Client: The target is a YdhG-like domain-containing protein: MMKTFEDYFSQFDEELIDKLETIRSEIKKEIPEATECIKYLMPTFVYETKNLIHFAAFTNHIGLYPGPEAVAFLERELSNYKTSKGAIQIPLEDDIHLDLIKKIVQHAKERILKTTKTTNK

The starting antibody Fv, numbered sequentially along its heavy (HC) and light (LC) chains, is: VH: QVQLVQSGAEVKKPGASVKVSCKASGYTFKNNTLNWVRQAPRQGLEWMGMIYLRREEDRYAQKFKDRVTMTRDTSTSTVYMELSSLRSEDTAVYYCARNASRGGVNYILYWGQGTLVTVSS VL: DIVMTQTPLSLSVTPGQPASISCRSSESLLFFIGYNKLYWYLHKPGQPPQLLIYLASKRLSGVPDRFSGSGSGTDFTLKISRVEAEDVGVYYCMQRFGPSTTFGGGTKVEIK

This is the structural model for those sequences.
């Protein structure tokens, strides 16, 4: 059973691991308080007990799963990517755009903070 | 084109060690993960482990982890598999084999010619 | 490690007739819908193993369409619709899901 990002990454060749580590590093840089775990068999960052983002590699793309609110909010920035409700596909032939990763996880963080404040009054 | 050329056949006594080399050649040798797989007479294929060429996170099958060591020499594009405390059951053809990927799908595709190791008392 | 169990151990097939090989894993190999981390190999005498099927059901380029894979989760099948002389050898399923890789025990296919 996969328990760590390293367990998940170990199934891939180094070039793909490099891309996945780039995504991991940017998220850690932007949200240092987020913790790492495996959920739904995918690398997952958790912030304030809530899922911040999942990501995983597929045949032709990396999937990012920040949830439907982030995808909707960033519709313009995501216009060149294939998207669905809560999901973004980044083609493996594309470079990883760090500014996009930054915007995605910052929006997800803000959504979690707003939800937490509403719950606490 | 990728070619994997292994060292020649070996005859060993029980209790000895064997070190099999695998030299990659061709214009596509880069950051590829190499596997070691063996086949004993009248037995199936058995994965022994894999070695990353850049990362220090080699993976060994549980059965072999206490007896196998895999090393690399990037200056000669060569990897080595050493199996210690040999038993007659270790008589087998030993293959090195390179992964290939289609994105996040990773499989063993290119195989060396095999190295027969015979362990006889 | 994930245990891979193949049946039957051997098949003797009349040329032109179908063959069916079963593989069962001790744990689910389903990563995501349509992504079963299960692979089929053919090992012919005197040759290295060759990949036939990846992700349980997708043929590698150059593999004849008489080979097909199916199944999901823990139960998988390789079918050869019409066995030819060149199909003789030992067939293996393989899983690569996370940090380890395991092969099934193999199924020997012979011409009758």
């Amino acid at each position: 059973m996969m328990k760590t990002f390293e367990d998940y990454f170990s199934q891939f060749d180094e070039e793909l691991i490099d891309k996945l580590e780039t995504i991991r590093s940017e998220i850690k840089k932007e949200i240092p308080e987020a913790t790492e775990c495996i959920k739904y068999l995918m690398p997952t960052f958790v912030y304030e007990t809530k899922n911040l983002i999942h990501f995983a590699a597929f045949t032709n793309h990396i999937g990012l799963y920040p949830g439907p609110e982030a995808v909707a909010f960033l519709e313009r920035e995501l216009s060149n990517y294939k998207t669905s409700k809560g999901a973004i596909q980044i083609p493996l032939e594309d470079d990883i755009h760090l500014d996009l990763i930054k915007k995605i996880v910052q929006h997800a963080k803000e959504r979690i903070l707003k939800t937490t404040k509403t719950t606490n009054k | 084109q990728v070619q994997l050329v292994q060292s020649g056949a070996e005859v060993k006594k029980p209790g000895a060690s064997v070190k099999v080399s695998c030299k990659a050649s061709g214009y596509t040798f880069k950051n590829n993960t190499l596997n070691w797989v063996r086949q004993a007479p009248r037995q199936g294929l058995e994965w022994m482990g894999m070695i990353y060429l850049r990362r220090e996170e080699d993976r060994y099958a549980q059965k072999f982890k206490d007896r196998v060591t895999m090393t690399r020499d990037t200056s000669t594009s060569t990897v080595y598999m050493e199996l210690s405390s040999l038993r007659s059951e270790d008589t087998a053809v030993y293959y090195c084999a390179r992964n290939a990927s289609r994105g996040g799908v990773n499989y063993i595709l290119y195989w060396g010619q095999g190295t027969l190791v015979t362990v006889s008392s | 490690d994930i245990v891979m169990t193949q049946t039957p151990l051997s098949l003797s097939v009349t040329p032109g007739q179908p063959a069916s090989i079963s593989c069962r894993s001790s744990e689910s190999l389903l990563f995501f819908i349509g992504y079963n981390k299960l692979y089929w190999y053919l090992h012919k005498p005197g040759q290295p193993p060759q990949l036939l099927i990846y992700l349980a059901s997708k043929r590698l380029s150059g593999v004849p369409d008489r080979f097909s894979g199916s199944g999901s989760g823990t139960d998988f099948t390789l079918k050869i619709s019409r066995v030819e002389a060149e199909d003789v050898g030992v067939y293996y399923c393989m899983q690569r899901f996370g940090p380890s890789t395991t092969f099934g025990g193999g199924t020997k296919v012979e011409i009758k």

Consultant: Every structure and binding effect discussed here is computed rather than measured.

Client: In the first round, is HC G104R an improvement over the starting design?

Consultant: No, it's predicted to be a large step backward. HC G104, in CDR-H3, forms a backbone-to-backbone hydrogen bond with target F58. With arginine there, the antibody cannot be placed reliably on the target. That close approach may leave no room for a long side chain. The starting design remains the parent, the best so far.

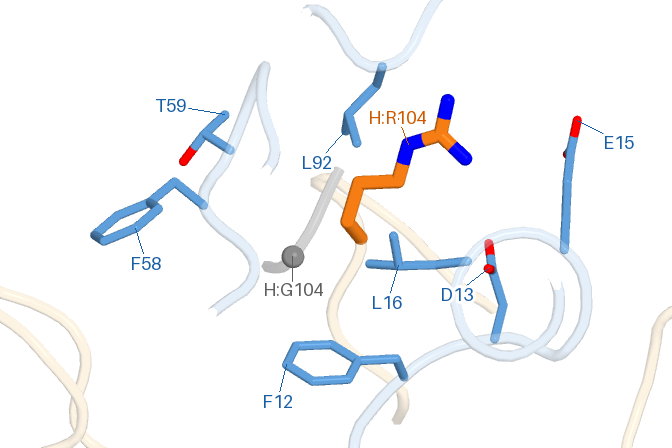
HC G104R is shown with the old side chain gray, the new one orange and target residues, including D13, F58 and T59, blue. Dashes in these pictures mark polar contacts in a single prediction; the text goes by what most predictions agree on, which may be fewer bonds.

Client: What is the net effect on binding of HC R54Y?

Consultant: A large predicted loss. HC R54, in CDR-H2, forms salt bridges with target E14 and D18, and also meets E14 through packing and a backbone hydrogen bond. The variant has no trustworthy bound structure, but removing a positive charge beside these acids is a plausible cause.

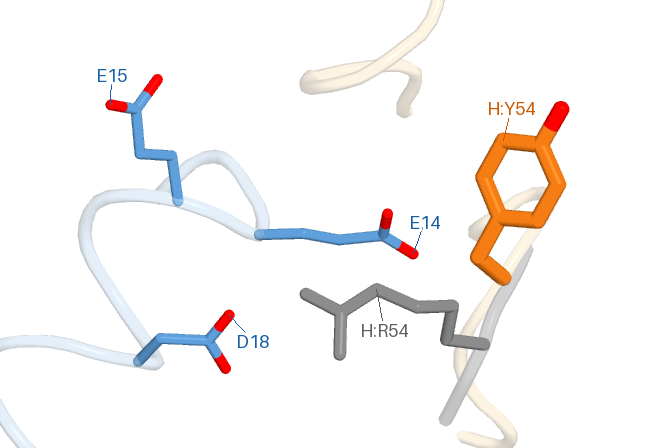
HC R54Y is shown with target E14, E15 and D18.

Client: Does LC Y35W make the antibody less effective at binding?

Consultant: Yes, it's predicted to be less effective. LC Y35, in CDR-L1, rests against target F58 and hydrogen-bonds to T59. Tryptophan packs against both but gives up that bond. Elsewhere, HC M50 gains contact with target S10, while HC Y52, HC V105 and LC F31 each lose an interaction. The larger ring may unsettle the wider fit.

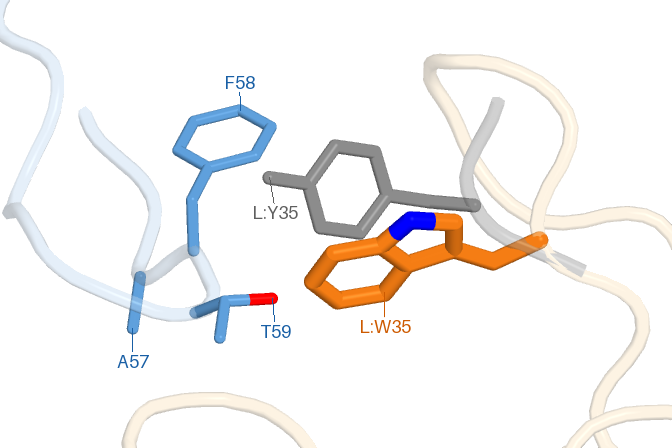
LC Y35W is shown with target A57, F58 and T59.

Client: Is HC T33S likely to be harmful to binding?

Consultant: Yes, it's expected to be harmful. HC T33, in CDR-H1, only grazes target F12, D13 and E14, whereas serine hydrogen-bonds to D13 through both backbone and side chain. However, HC R55 trades its packing and backbone bond with target E14 for a salt bridge, and HC V105 comes away from target T59. The new bonds apparently don't repay those losses.

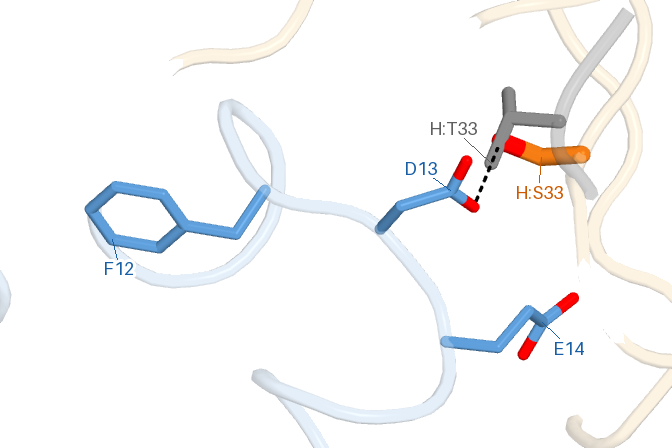
HC T33S is shown with target F12, D13 and E14.

Client: Is LC G98N expected to keep, gain or lose binding?

Consultant: It's expected to lose binding. LC G98, in CDR-L3, lightly brushes target M2, D7, S10 and Q11, and asparagine is just as loosely engaged with M1, M2 and S10. HC N106 even gains a hydrogen bond to the backbone of target Q11. The contacts don't explain this loss.

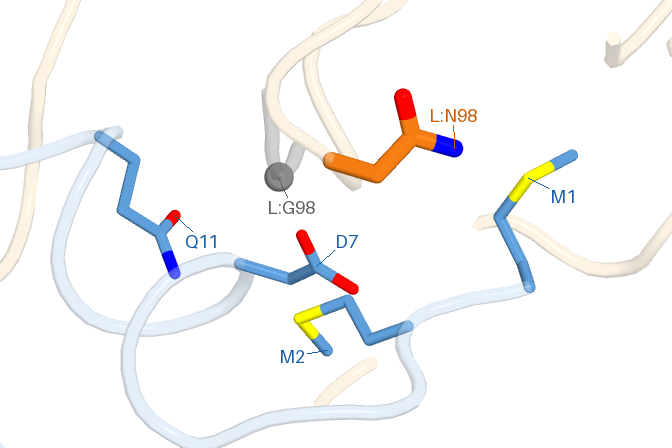
LC G98N is shown with target M1, M2, D7 and Q11.

Client: If I introduce HC L53R, what happens to binding?

Consultant: Predicted binding decreases. HC L53, in CDR-H2, hardly reaches target E14. Arginine forms a salt bridge with target E15 and lies against L92, but the antibody now sits differently on the target. The new charge pair may come at the expense of a better overall arrangement.

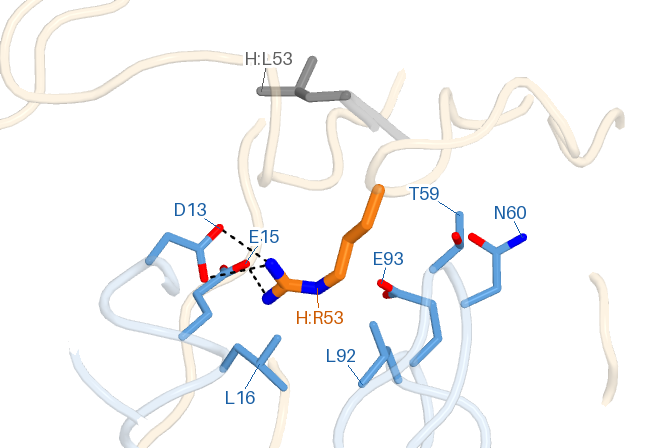
HC L53R is shown with target D13, E15 and L92, with the old binder laid onto the new pose.

Client: Is HC L53I an improvement over the parent?

Consultant: Yes, a predicted improvement. Where leucine only skimmed target E14, the backbone of HC I53 hydrogen-bonds to it. HC R55 gains a bond to the backbone of that same glutamate, and HC N32 gains packing and a hydrogen bond with target D13. Isoleucine branches close to the backbone, so it may help by shaping the loop. This variant becomes the parent.

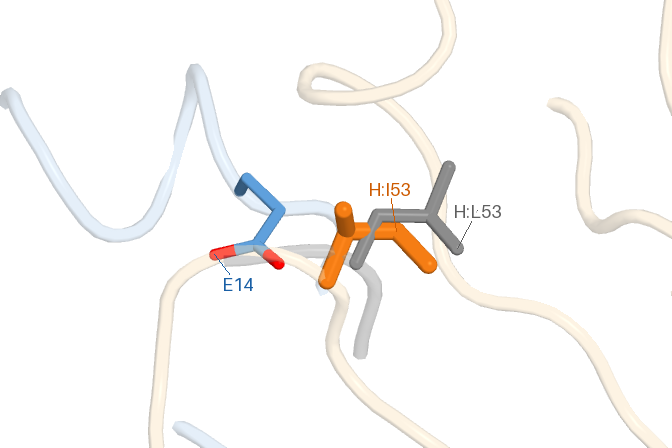
HC L53I is shown with target E14.

Client: What is the net effect of adding HC Y52F to that parent?

Consultant: A net gain in predicted binding. HC Y52, in CDR-H2, lies against target S10, E14 and I17 and hydrogen-bonds to the backbones of S10 and F12. Phenylalanine keeps the packing without those bonds. LC R96 and LC P99 gain contact with target Q11 and D7 respectively, while LC Y35 loses its packing against target T59. Removing the hydroxyl may let the surfaces settle together better. The parent now carries HC Y52F + HC L53I.

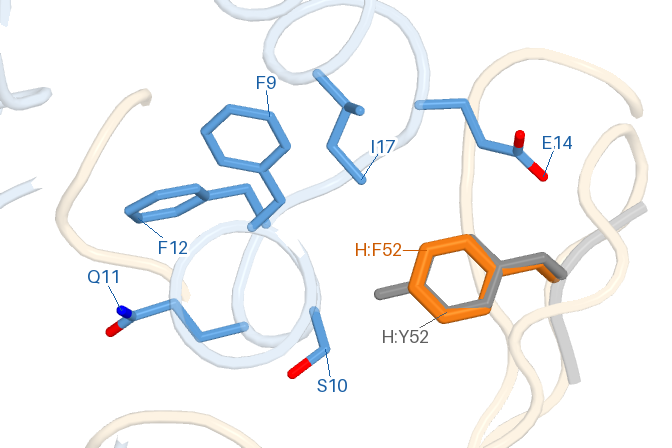
HC Y52F is shown with target S10, F12, E14 and I17.

Client: Does LC F31Q make the antibody less effective at binding?

Consultant: Yes, modelled binding is weaker. LC F31, in CDR-L1, sits in a largely hydrophobic patch formed by target Y8, L41, M42, A56 and F58. Glutamine replaces that packing with hydrogen bonds to target Y8 and the L41 backbone. These are probably poor compensation for burying an aromatic ring, since a polar group must shed water to make them.

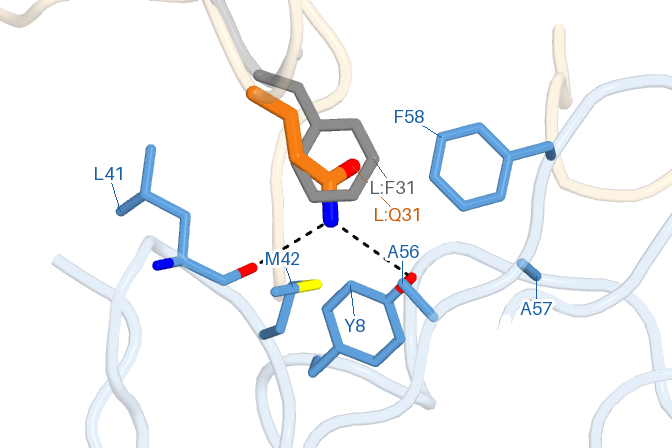
LC F31Q is shown with target Y8, L41, M42, A56 and F58.

Client: Is HC G104R likely to be harmful in the current parent?

Consultant: Yes, it's predicted to be very harmful here too. The glycine's backbone bond to target F58 disappears, and arginine makes only glancing contact with D13 and T59. HC N32 loses its packing against target D13, and HC T33 loses the hydrogen bonds it makes to D13 in this parent. This again suggests the loop needs glycine's small size or flexibility.

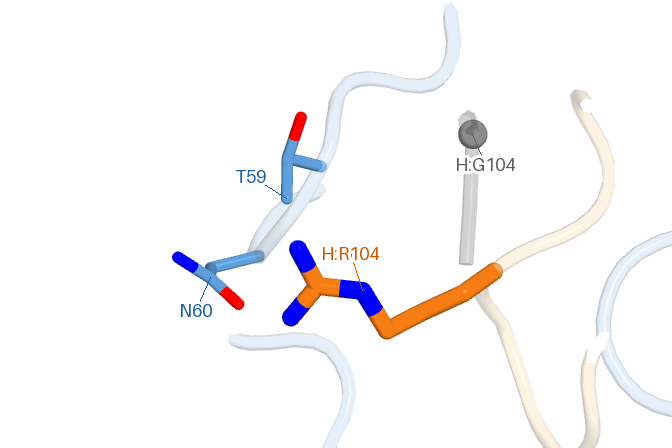
HC G104R is shown with target T59 and N60, with the old binder laid onto the new pose.

Client: Should I expect LC I33D to keep, gain or lose binding?

Consultant: It's predicted to lose a great deal. LC I33, in CDR-L1, has no consistent contact with the target, whereas aspartate lies against target F58. LC F32 gains contact with target L41 and A56, but LC F31 loses target M42, and some HC contacts go too. A charge beside this hydrophobic patch is probably costly and may rearrange the loop.

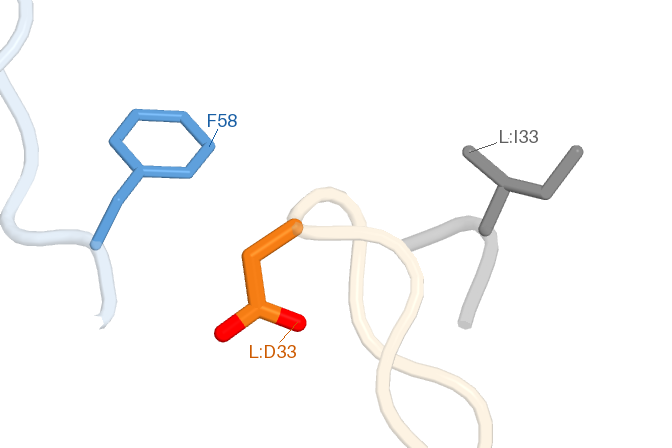
LC I33D is shown with target F58, with the old binder laid onto the new pose.

Client: What happens to binding if I introduce HC N99D?

Consultant: Computed binding falls sharply. HC N99, in CDR-H3, hydrogen-bonds to target D13. Aspartate holds no lasting contact, and HC N32 and HC T33 also lose bonds to D13. The substitution keeps the shape but turns a hydrogen-bond donor into a negative charge, which probably repels target D13 and disrupts the network around it.

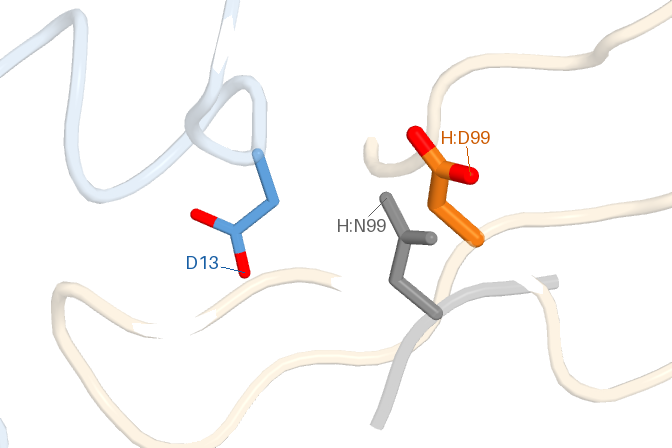
HC N99D is shown with target D13.

Client: Is LC L55Y an improvement over the parent?

Consultant: No, it's a large step backward in predicted binding. At this CDR-L2 position, leucine and tyrosine both make only marginal contact with target T59. LC Y35 loses its hydrogen bond to that threonine, while HC G104 gains a backbone bond to it, and LC F32 and LC F97 gain packing. Crowding is possible, but the contacts don't account for so large a drop.

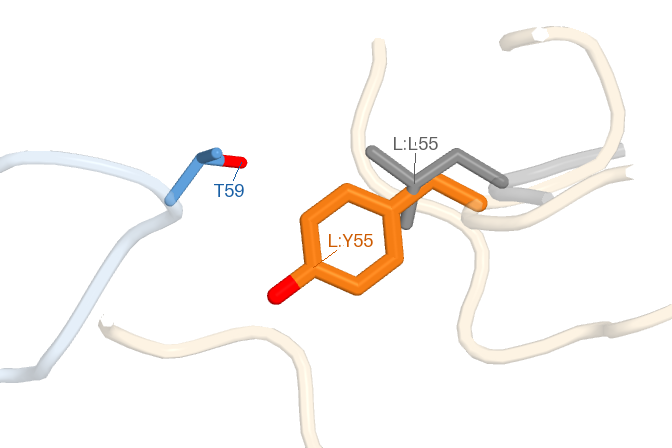
LC L55Y is shown with target T59.

Client: What is the net effect of HC R55Y?

Consultant: A large net loss in modelled binding. HC R55, in CDR-H2, forms salt bridges with target E14 and D18, bonds to the E14 backbone and touches I17. Tyrosine packs against target E6, F9, S10 and I17 and hydrogen-bonds to E21. The salt bridges are gone, though, and HC N31 loses its hold on target E15. Charge pairing seems to matter more here than broader packing.

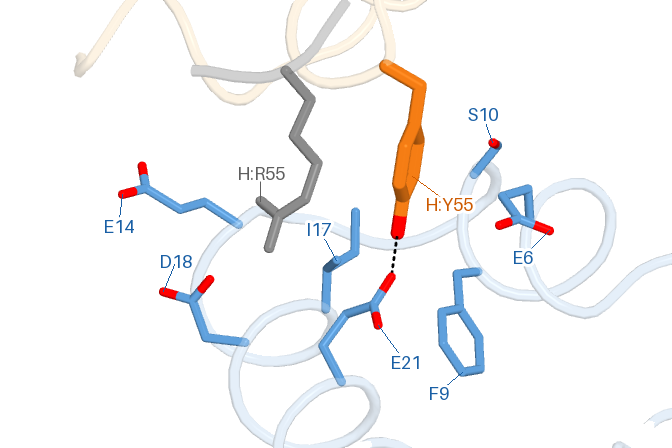
HC R55Y is shown with target E6, F9, S10, E14, I17, D18 and E21.

Client: Does HC R54Y make the current parent less effective at binding?

Consultant: Yes, it's predicted to be far less effective. Tyrosine keeps the packing against target E14 and the bond from its own backbone, but loses arginine's salt bridges to E14 and D18 and its bond to the E14 backbone. HC N31, HC N32 and HC T33 lose contacts as well. This supports the earlier inference that the position needs positive charge.

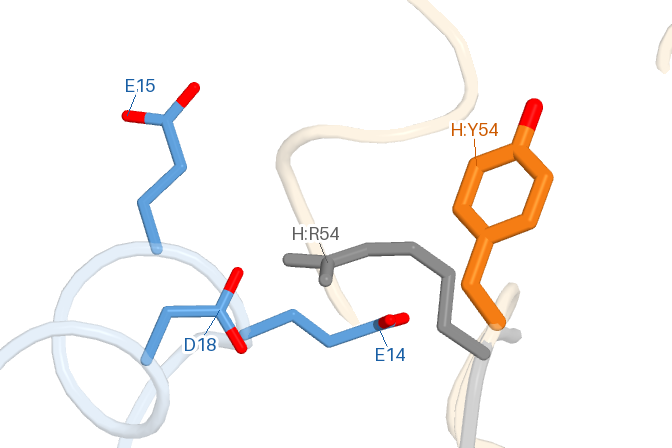
HC R54Y is shown with target E14, E15 and D18.

Client: Is LC F31P likely to be harmful to binding?

Consultant: Yes, it's expected to be severely harmful. Phenylalanine's broad contact with the hydrophobic patch shrinks to a faint touch on target L41. LC I33 takes over target M42 and F58 from LC F32, and LC Y35 loses its bond to target T59. Like glutamine, proline removes the aromatic ring, and its constrained backbone may also distort CDR-L1.

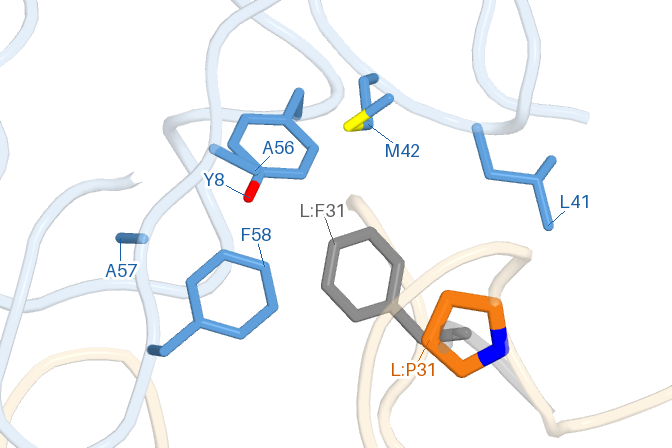
LC F31P is shown with target Y8, L41, M42, A56 and F58.

Client: Which design is best overall?

Consultant: The one carrying HC Y52F + HC L53I, which is predicted to bind far better than the start and has a confidently modelled interface. Its sequence is: VH: QVQLVQSGAEVKKPGASVKVSCKASGYTFKNNTLNWVRQAPRQGLEWMGMIFIRREEDRYAQKFKDRVTMTRDTSTSTVYMELSSLRSEDTAVYYCARNASRGGVNYILYWGQGTLVTVSS VL: DIVMTQTPLSLSVTPGQPASISCRSSESLLFFIGYNKLYWYLHKPGQPPQLLIYLASKRLSGVPDRFSGSGSGTDFTLKISRVEAEDVGVYYCMQRFGPSTTFGGGTKVEIK

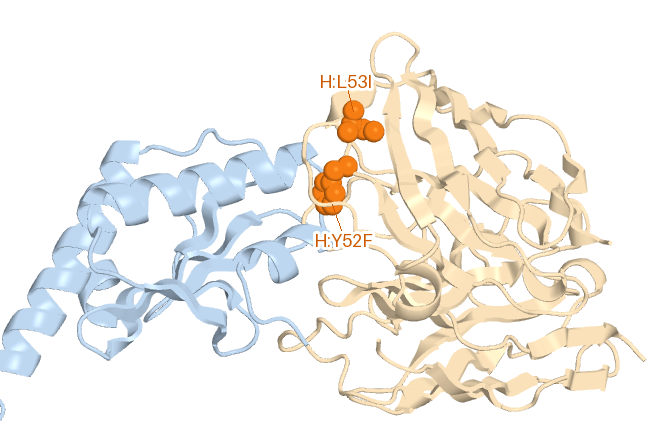
The final complex is shown with the target pale blue, the binder pale orange and the side chains of HC Y52F + HC L53I as orange spheres.

Client: What does this target want from a binder?

Consultant: The predictions favor positive charge and hydrogen-bond donors against its acidic stretch. That means HC R54 and HC R55 facing target E14 and D18, and neutral polar residues, notably HC N99 along with HC N32 and HC T33, around target D13. Nearby, they prefer phenylalanine to tyrosine at HC 52, and isoleucine to leucine or arginine at HC 53.

Against the hydrophobic patch around target M42 and F58, they favor aromatic rings: LC F31 supported by LC F32, with LC Y35 also bonding to target T59. Glycine at HC 104 appears to let the backbones meet at target F58.

They argue against aspartate beside target D13 or F58, against trading the salt bridges for aromatic packing, and against trading the LC F31 ring for polar bonds or proline. They also disfavor the larger residues tried at LC 35, LC 55 and LC 98. A new contact is no sure gain in predicted binding, especially when it displaces those that hold these two surfaces.